Client: The site on this target, the flagellar secretion chaperone FliS from Neisseriales, includes its only tryptophan, among helices rich in leucine. We start from a 74-residue minibinder.

The target is: MGINRQLQQFQRAYQDDVLQTKVLGASPVELIVLLYEGAIEALEQAQKAIGDGNIPLKGKMVNKASDIIEGLRAALDFERGGDLSPRLNELYVFANQQISLGHITNDASVLQQVIDLLRELLSGWQQLARDESARRGQGIPHA

The starting binder, our first template, is: MSKKKREDIDEEAEAYEAIVKKYPKLDKRLAKIFLRLLYLFENDADEELYEAIEKMFGGLGPEMRKKILKILSD

In silico complex, binder last:
């Protein structure tokens, strides 16, 4: 095993530890941010796989992105979530339909439109997560 | 109607047209939903919104977090 492979394995192990810490300790908004970031990264890798002709990697990354979006949909509570839950549900259904279309047609531009839509929502979630973290840092205990 | 209020209406109409142009596969209803969510996150955040989000995603418990970690690390 070459030195470059050992460095890659070490970097992946470190990144996995950081991700685990982030996921287990995240607030709900922070976790939504991580999910959006994961879906976008998977879609970007699917686009690269389309360009490389790597059909197995495209399928894997499309499935990962679709699983993340479906997880977001499945976490929605329509009884307690008010009017925002149906709005997000409709956008997630649309996003998954477009991810499927881009996969079936091998069309990176369809995936790009989903990426762009998710990035615009992500910006909003990130702002809320930053504001939430500042609010909690003011010493308001959760209890 | 004041000049400032009319300018806000013009800016909202321009934002809607930009969304429709950028995302032509969003029908009119979806485009309005998308624009409203973007506006809400940037302009109307308050304590009630954070509480609504926590209630909205009440399914993000420890078991779901383990599933999320597996998906994200794959």

Consultant: That tryptophan is the target's Trp125, touched by binder Phe41 and Ile53. Every structure and binding change here is a computed prediction, unconfirmed by measurement.

Client: Is binding enhanced by the binder variant Arg36→Lys/Glu54→Phe?

Consultant: No, it is predicted to be diminished. In helix 2, Lys36 largely withdraws from the like-charged target Arg87. In helix 3, Phe54 still meets target Pro28 and escapes repulsion from Glu132, but forfeits a salt bridge to Arg136. That may be the cost, though the two changes cannot be separated.

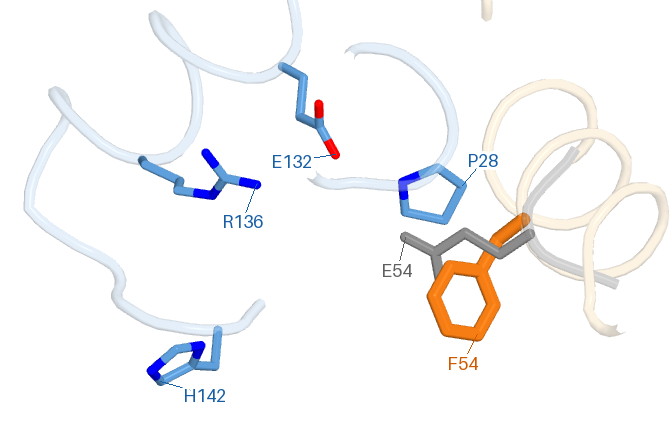
Glu54→Phe near target Pro28, Glu132 and Arg136, with the old side chain gray, the new one orange and target residues blue. Dashes in these pictures mark polar contacts in a single prediction; the text follows the consensus of the predictions, so the two can differ.

Client: In which direction does Leu60→Met push binding?

Consultant: Nowhere; the prediction stays about put. The loop leucine rests against target Pro28, Leu31 and Ala75, while methionine only grazes Ala75. The contacts don't explain why that costs so little. We keep leucine.

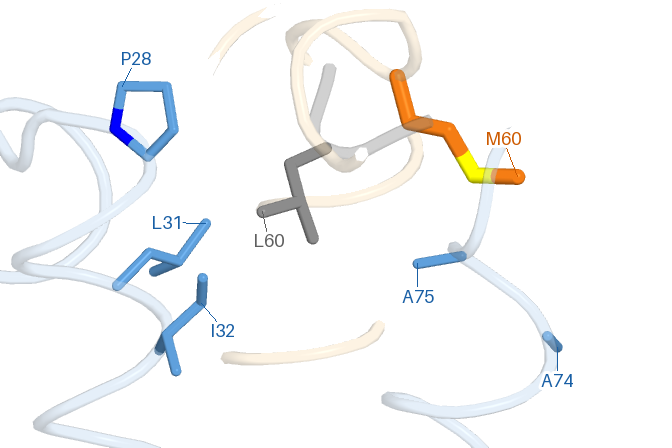
Leu60→Met near target Pro28, Leu31 and Ala75.

Client: Gain, loss or no change from Ile71→Phe?

Consultant: A large predicted loss. Ile71, in helix 4, lies against the target's Ile68, whereas phenylalanine cannot be placed reliably. Its rigid ring may be too bulky for this spot.

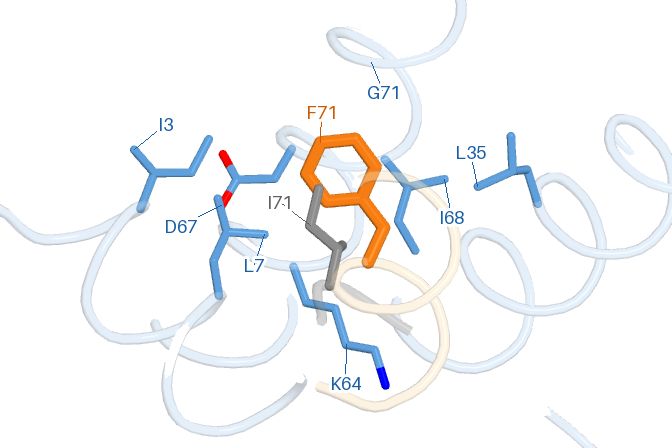
Ile71→Phe near target Leu35, Asp67 and Ile68.

Client: Tell me if Tyr50→Leu compromises binding.

Consultant: It doesn't; it strengthens predicted binding, and this design becomes the template. Leucine gives up tyrosine's hydrogen bond to the backbone of target Leu128 but still touches Leu128 and Glu132. Elsewhere, binder Gly59 gains a backbone hydrogen bond with target Ala75. Perhaps a smaller side chain in helix 3 lets the neighbouring loop settle.

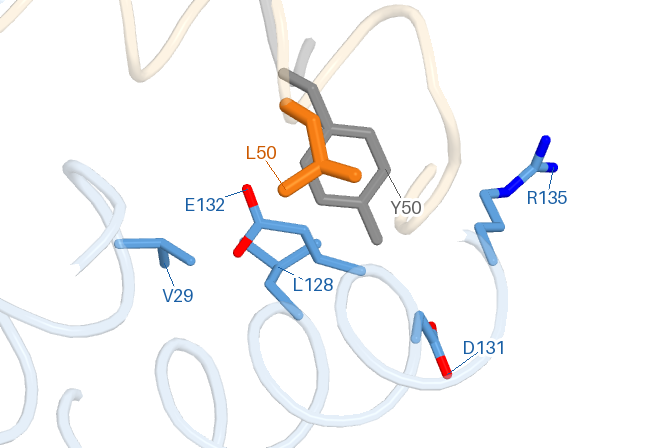
Tyr50→Leu near target Leu128 and Glu132.

Client: What consequence does Arg29→Trp have?

Consultant: Modelled binding becomes much weaker. Arg29, in helix 2, forms a salt bridge with target Glu90. Tryptophan touches that glutamate and hydrogen-bonds to it, but is neutral, so the charge pairing seems to be what matters.

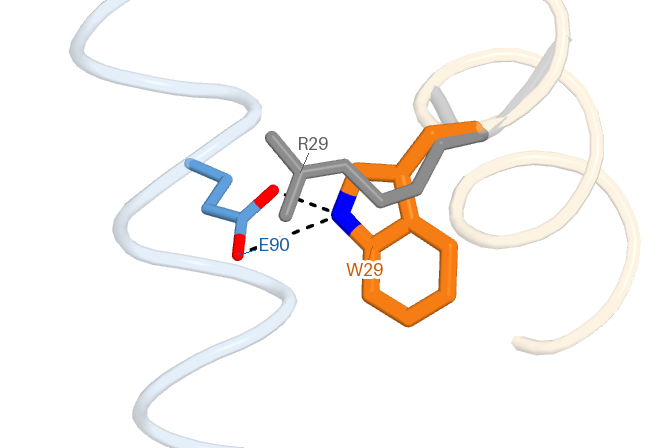
Arg29→Trp beside target Glu90.

Client: Is Tyr23→Leu harmful or helpful?

Consultant: Very harmful, by prediction. This loop tyrosine lies against target Asp116, Leu117 and Glu120, hydrogen-bonding to Glu120 and the Asp116 backbone. Leucine still touches Asp116 and Leu117 but loses Glu120 and the hydrogen bonds. This partly acidic patch probably needs tyrosine's reach and hydroxyl.

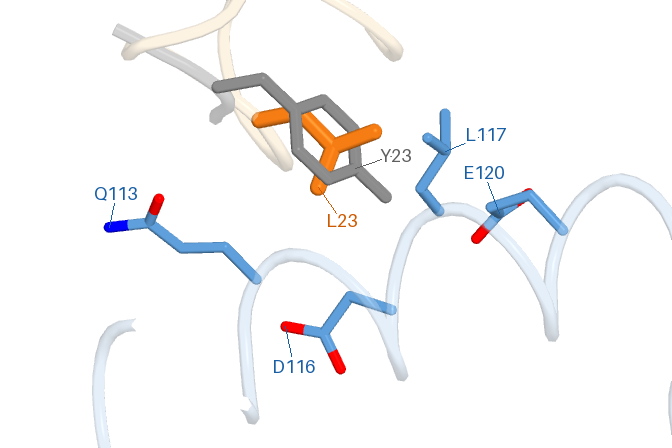
Tyr23→Leu near target Asp116, Leu117 and Glu120.

Client: Does Glu47→Asp enhance binding?

Consultant: No, predicted binding is essentially unaltered. In the template, this helix 3 glutamate only brushes target Arg135; the shorter aspartate forms a salt bridge with it. Water may compete with such an exposed pair, leaving little benefit. Glu47 stays.

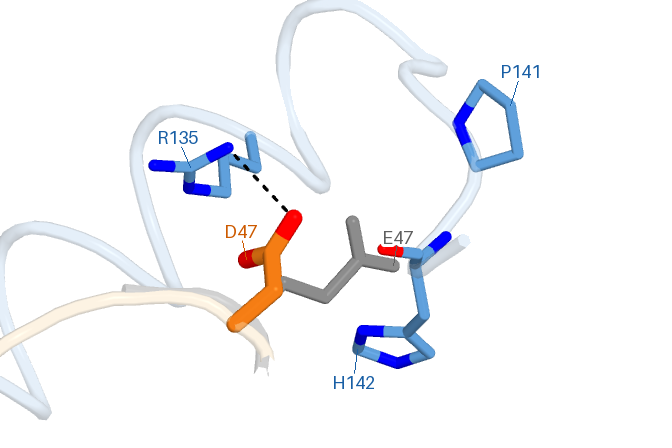
Glu47→Asp near target Arg135.

Client: Which way does Ile68→Asn push binding?

Consultant: Sharply downward in the prediction. The binder's Ile68, in helix 4, nestles against target Leu31 and Leu35, while the asparagine's position is uncertain. Those leucines offer an amide no side-chain hydrogen bonds, which likely makes it costly to bury.

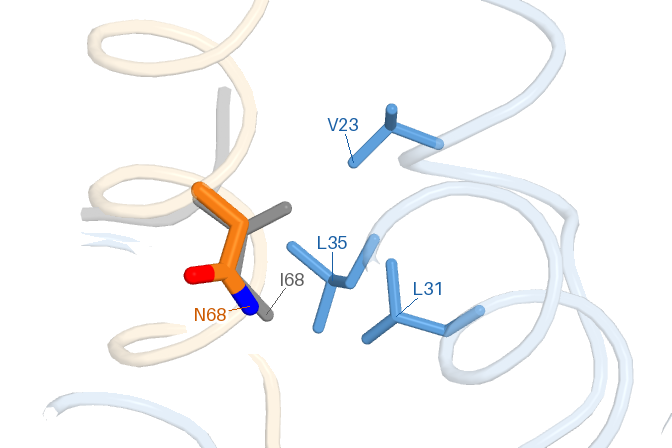
Ile68→Asn near target Val23, Leu31 and Leu35.

Client: Gain, loss or no change from Ile33→His?

Consultant: A predicted gain, so it joins the template. From helix 2, isoleucine touches target Arg87, Glu90 and Leu91. Histidine keeps those contacts and adds hydrogen bonds to Arg87 and Glu90. A ring that can both donate and accept plausibly suits these charged neighbours better than plain hydrocarbon.

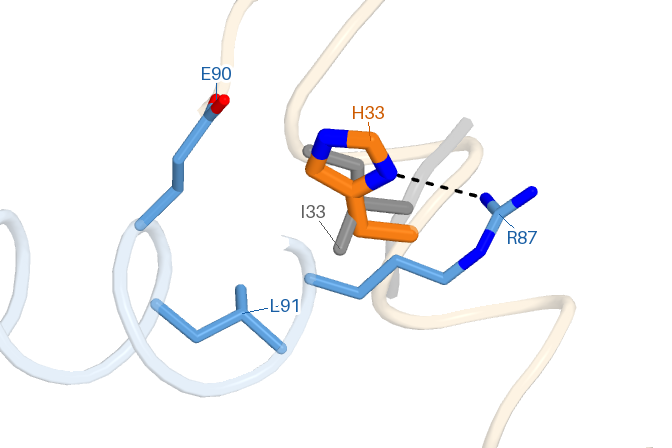
Ile33→His near target Arg87, Glu90 and Leu91.

Client: Tell me if Glu47→Lys/Leu69→Met compromises binding.

Consultant: Yes, modelled binding is compromised. Lys47 loses the faint contact with target Arg135, whose charge it now shares. In helix 4, Met69 keeps target Gln20 and Val23 but trades Leu19 for Leu24. Either the charge reversal or the shifted packing could be responsible.

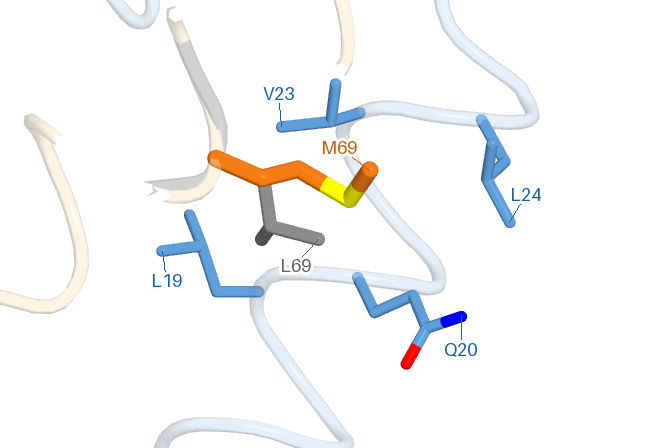
Leu69→Met near target Leu19, Gln20, Val23 and Leu24.

Client: What does Lys25→Phe/Ala52→Gln do to binding?

Consultant: It is expected to become stronger, and both changes enter the template. The loop lysine touches only target Phe94; phenylalanine also reaches Gln113 and Leu117, covering more of a largely nonpolar patch. In helix 3, Gln52 just skims target Leu84, where alanine has no lasting contact. Binder Arg36 also gains a salt bridge to target Asp83. Neither change appears alone, so the credit belongs to the pair.

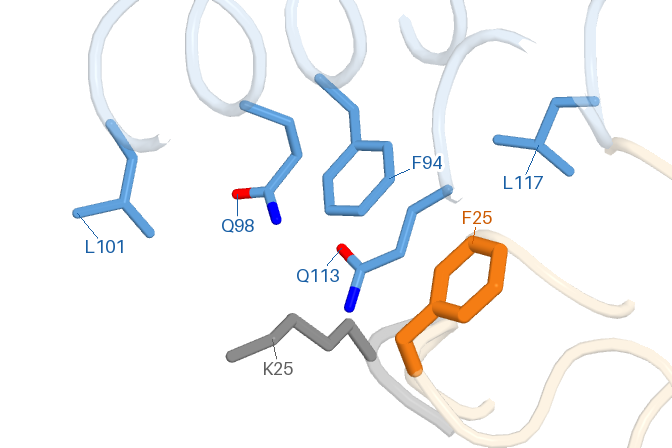
Lys25→Phe near target Phe94, Gln113 and Leu117.

Client: Is Gly61→Phe harmful or helpful?

Consultant: Harmful, according to the prediction. The glycine has no stable contact, and phenylalanine reaches target Pro28 and Leu31, but several contacts elsewhere go, including binder Ile53 with target Leu128. The loop may depend on backbone angles that glycine adopts most easily.

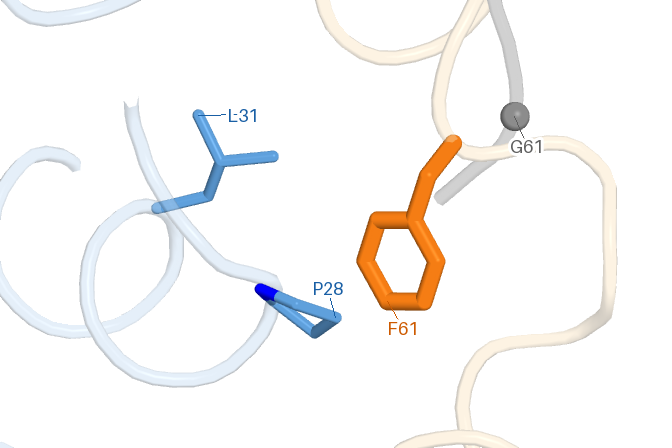
Gly61→Phe near target Pro28 and Leu31.

Client: Is binding enhanced by Met56→Ala?

Consultant: Yes, enhanced in the prediction, making this the template. At the end of helix 3, alanine keeps the backbone hydrogen bond with target Asp77 and the contact with Leu84. It loses Gly81, but its backbone now bonds to Ser85. Less bulk may let the main chain sit closer, apparently outweighing the loss of binder Arg36's bridge to target Asp83.

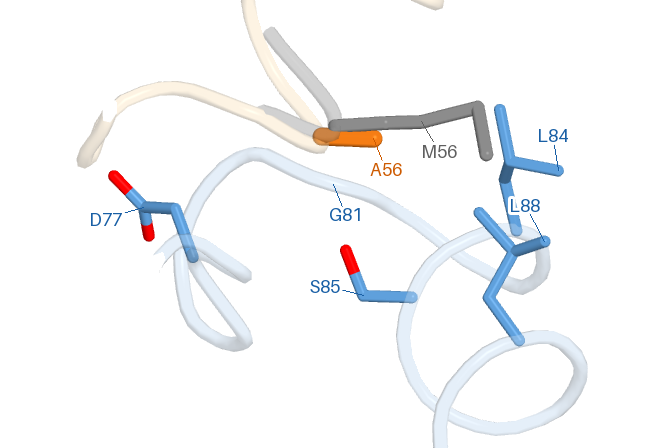
Met56→Ala near target Asp77, Gly81, Leu84 and Ser85.

Client: In which direction does Phe57→Tyr push binding?

Consultant: Downward, as modelled. This loop phenylalanine occupies a pocket of target Ile32, Leu72, Leu76, Leu88, Tyr92 and Trp125. Tyrosine hydrogen-bonds to Tyr92 and the Leu72 backbone but loses Trp125, and binder Ala56 loses its bond to target Ser85. The new bonds may not repay burying a hydroxyl and shifting the ring.

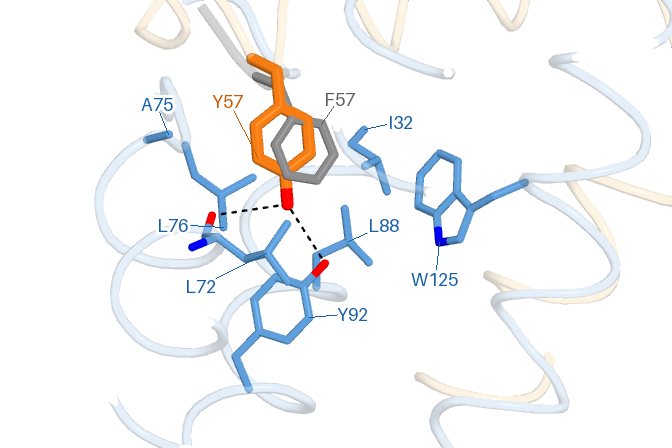
Phe57→Tyr among target Ile32, Leu72, Leu76, Leu88, Tyr92 and Trp125.

Client: Gain, loss or no change from Gly59→Glu?

Consultant: A predicted loss. The glycine's backbone hydrogen-bonds with that of target Ala75, whereas glutamate holds on to nothing, and binder Phe57 slips off target Trp125. A side chain here probably distorts the loop.

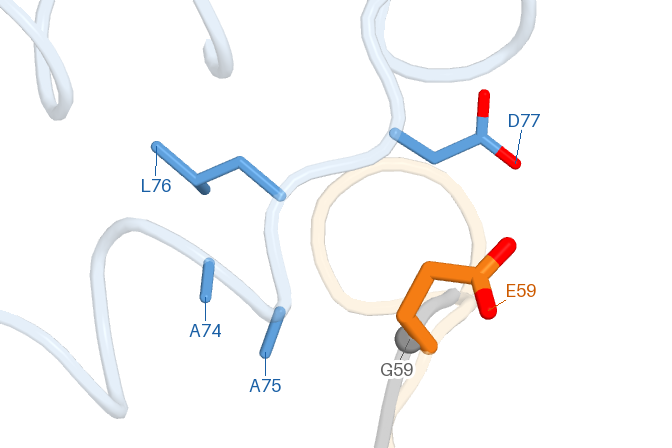
Gly59→Glu near target Ala75 and Asp77.

Client: Tell me if Leu30→Arg/Glu42→Arg compromises binding.

Consultant: No, predicted binding is about intact, and the template stands. In helix 2, Leu30 touches target Glu90 and Phe94; arginine keeps only Phe94. Loop position 42 makes no persistent contact with either charge.

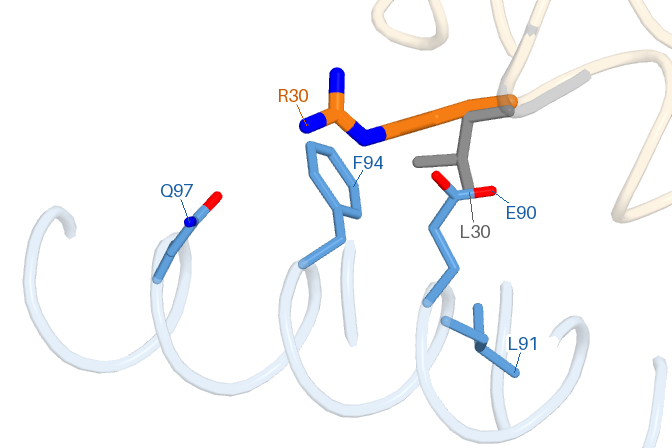
Leu30→Arg near target Glu90 and Phe94.

Client: What consequence does Leu30→Arg have alone?

Consultant: Practically none; computed binding is about unchanged, so leucine stays. Arginine again touches target Phe94 without bridging to Glu90. Its hydrocarbon stem may stand in for leucine, and Glu42→Arg appears to add little.

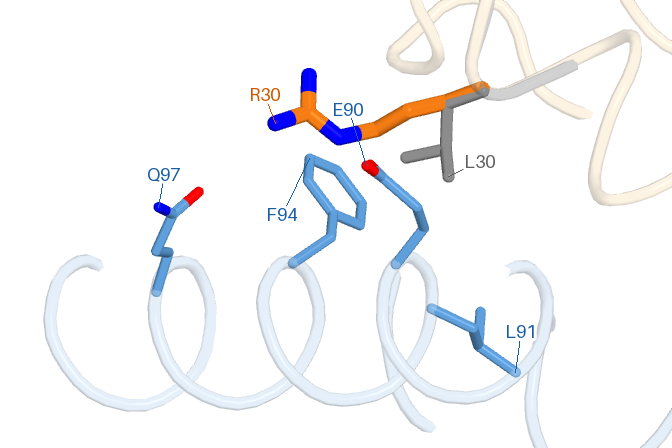
Leu30→Arg alone, near target Glu90, Leu91 and Phe94.

Client: Which design is best overall?

Consultant: The one carrying Lys25→Phe/Ile33→His/Tyr50→Leu/Ala52→Gln/Met56→Ala. It is predicted to bind far better than the start, with a confidently modelled interface.

Its sequence is: MSKKKREDIDEEAEAYEAIVKKYPFLDKRLAKHFLRLLYLFENDADEELLEQIEKAFGGLGPEMRKKILKILSD

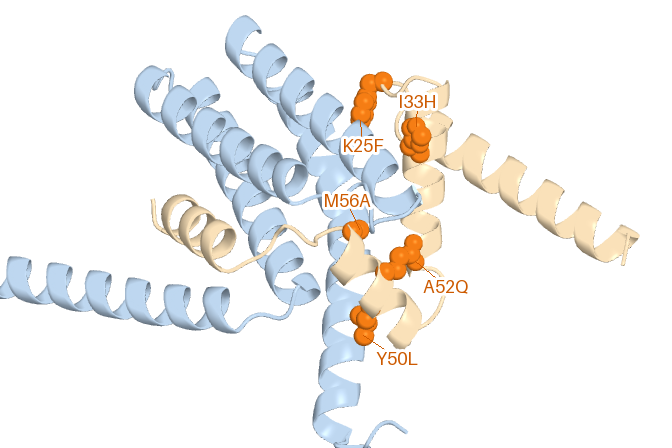
The final complex, with the target pale blue, the binder pale orange and side chains that differ from the start as orange spheres.

Client: What does this target want from a binder?

Consultant: The predictions favor well-fitted nonpolar side chains on its hydrophobic surfaces: binder Phe57 in the pocket by target Trp125, binder Ile68 against target Leu31 and Leu35, and binder Ile71 against the target's Ile68. Binder Phe34, Leu37 and Phe41 also pack along the target, though they are never varied.

At charged patches, they favor matched partners: binder Arg29 for target Glu90, binder His33 beside target Arg87 and Glu90, and binder Tyr23 for target Glu120. Binder Phe25 by target Phe94 is favored in company with Gln52.

They also favor modest bulk in helix 3 and the following loop, with leucine at 50, alanine at 56 and glycines at 59 and 61. Binder positions 30, 42 and 60 tolerate the changes tried, and 47 accepts either acid.

What they argue against is polar groups at 57 or 68, a bulky ring at 71, replacing those glycines, and stripping the charge from 29 or the hydroxyl-bearing ring from 23. An added contact is no guarantee of better predicted binding, especially when others shift to make room.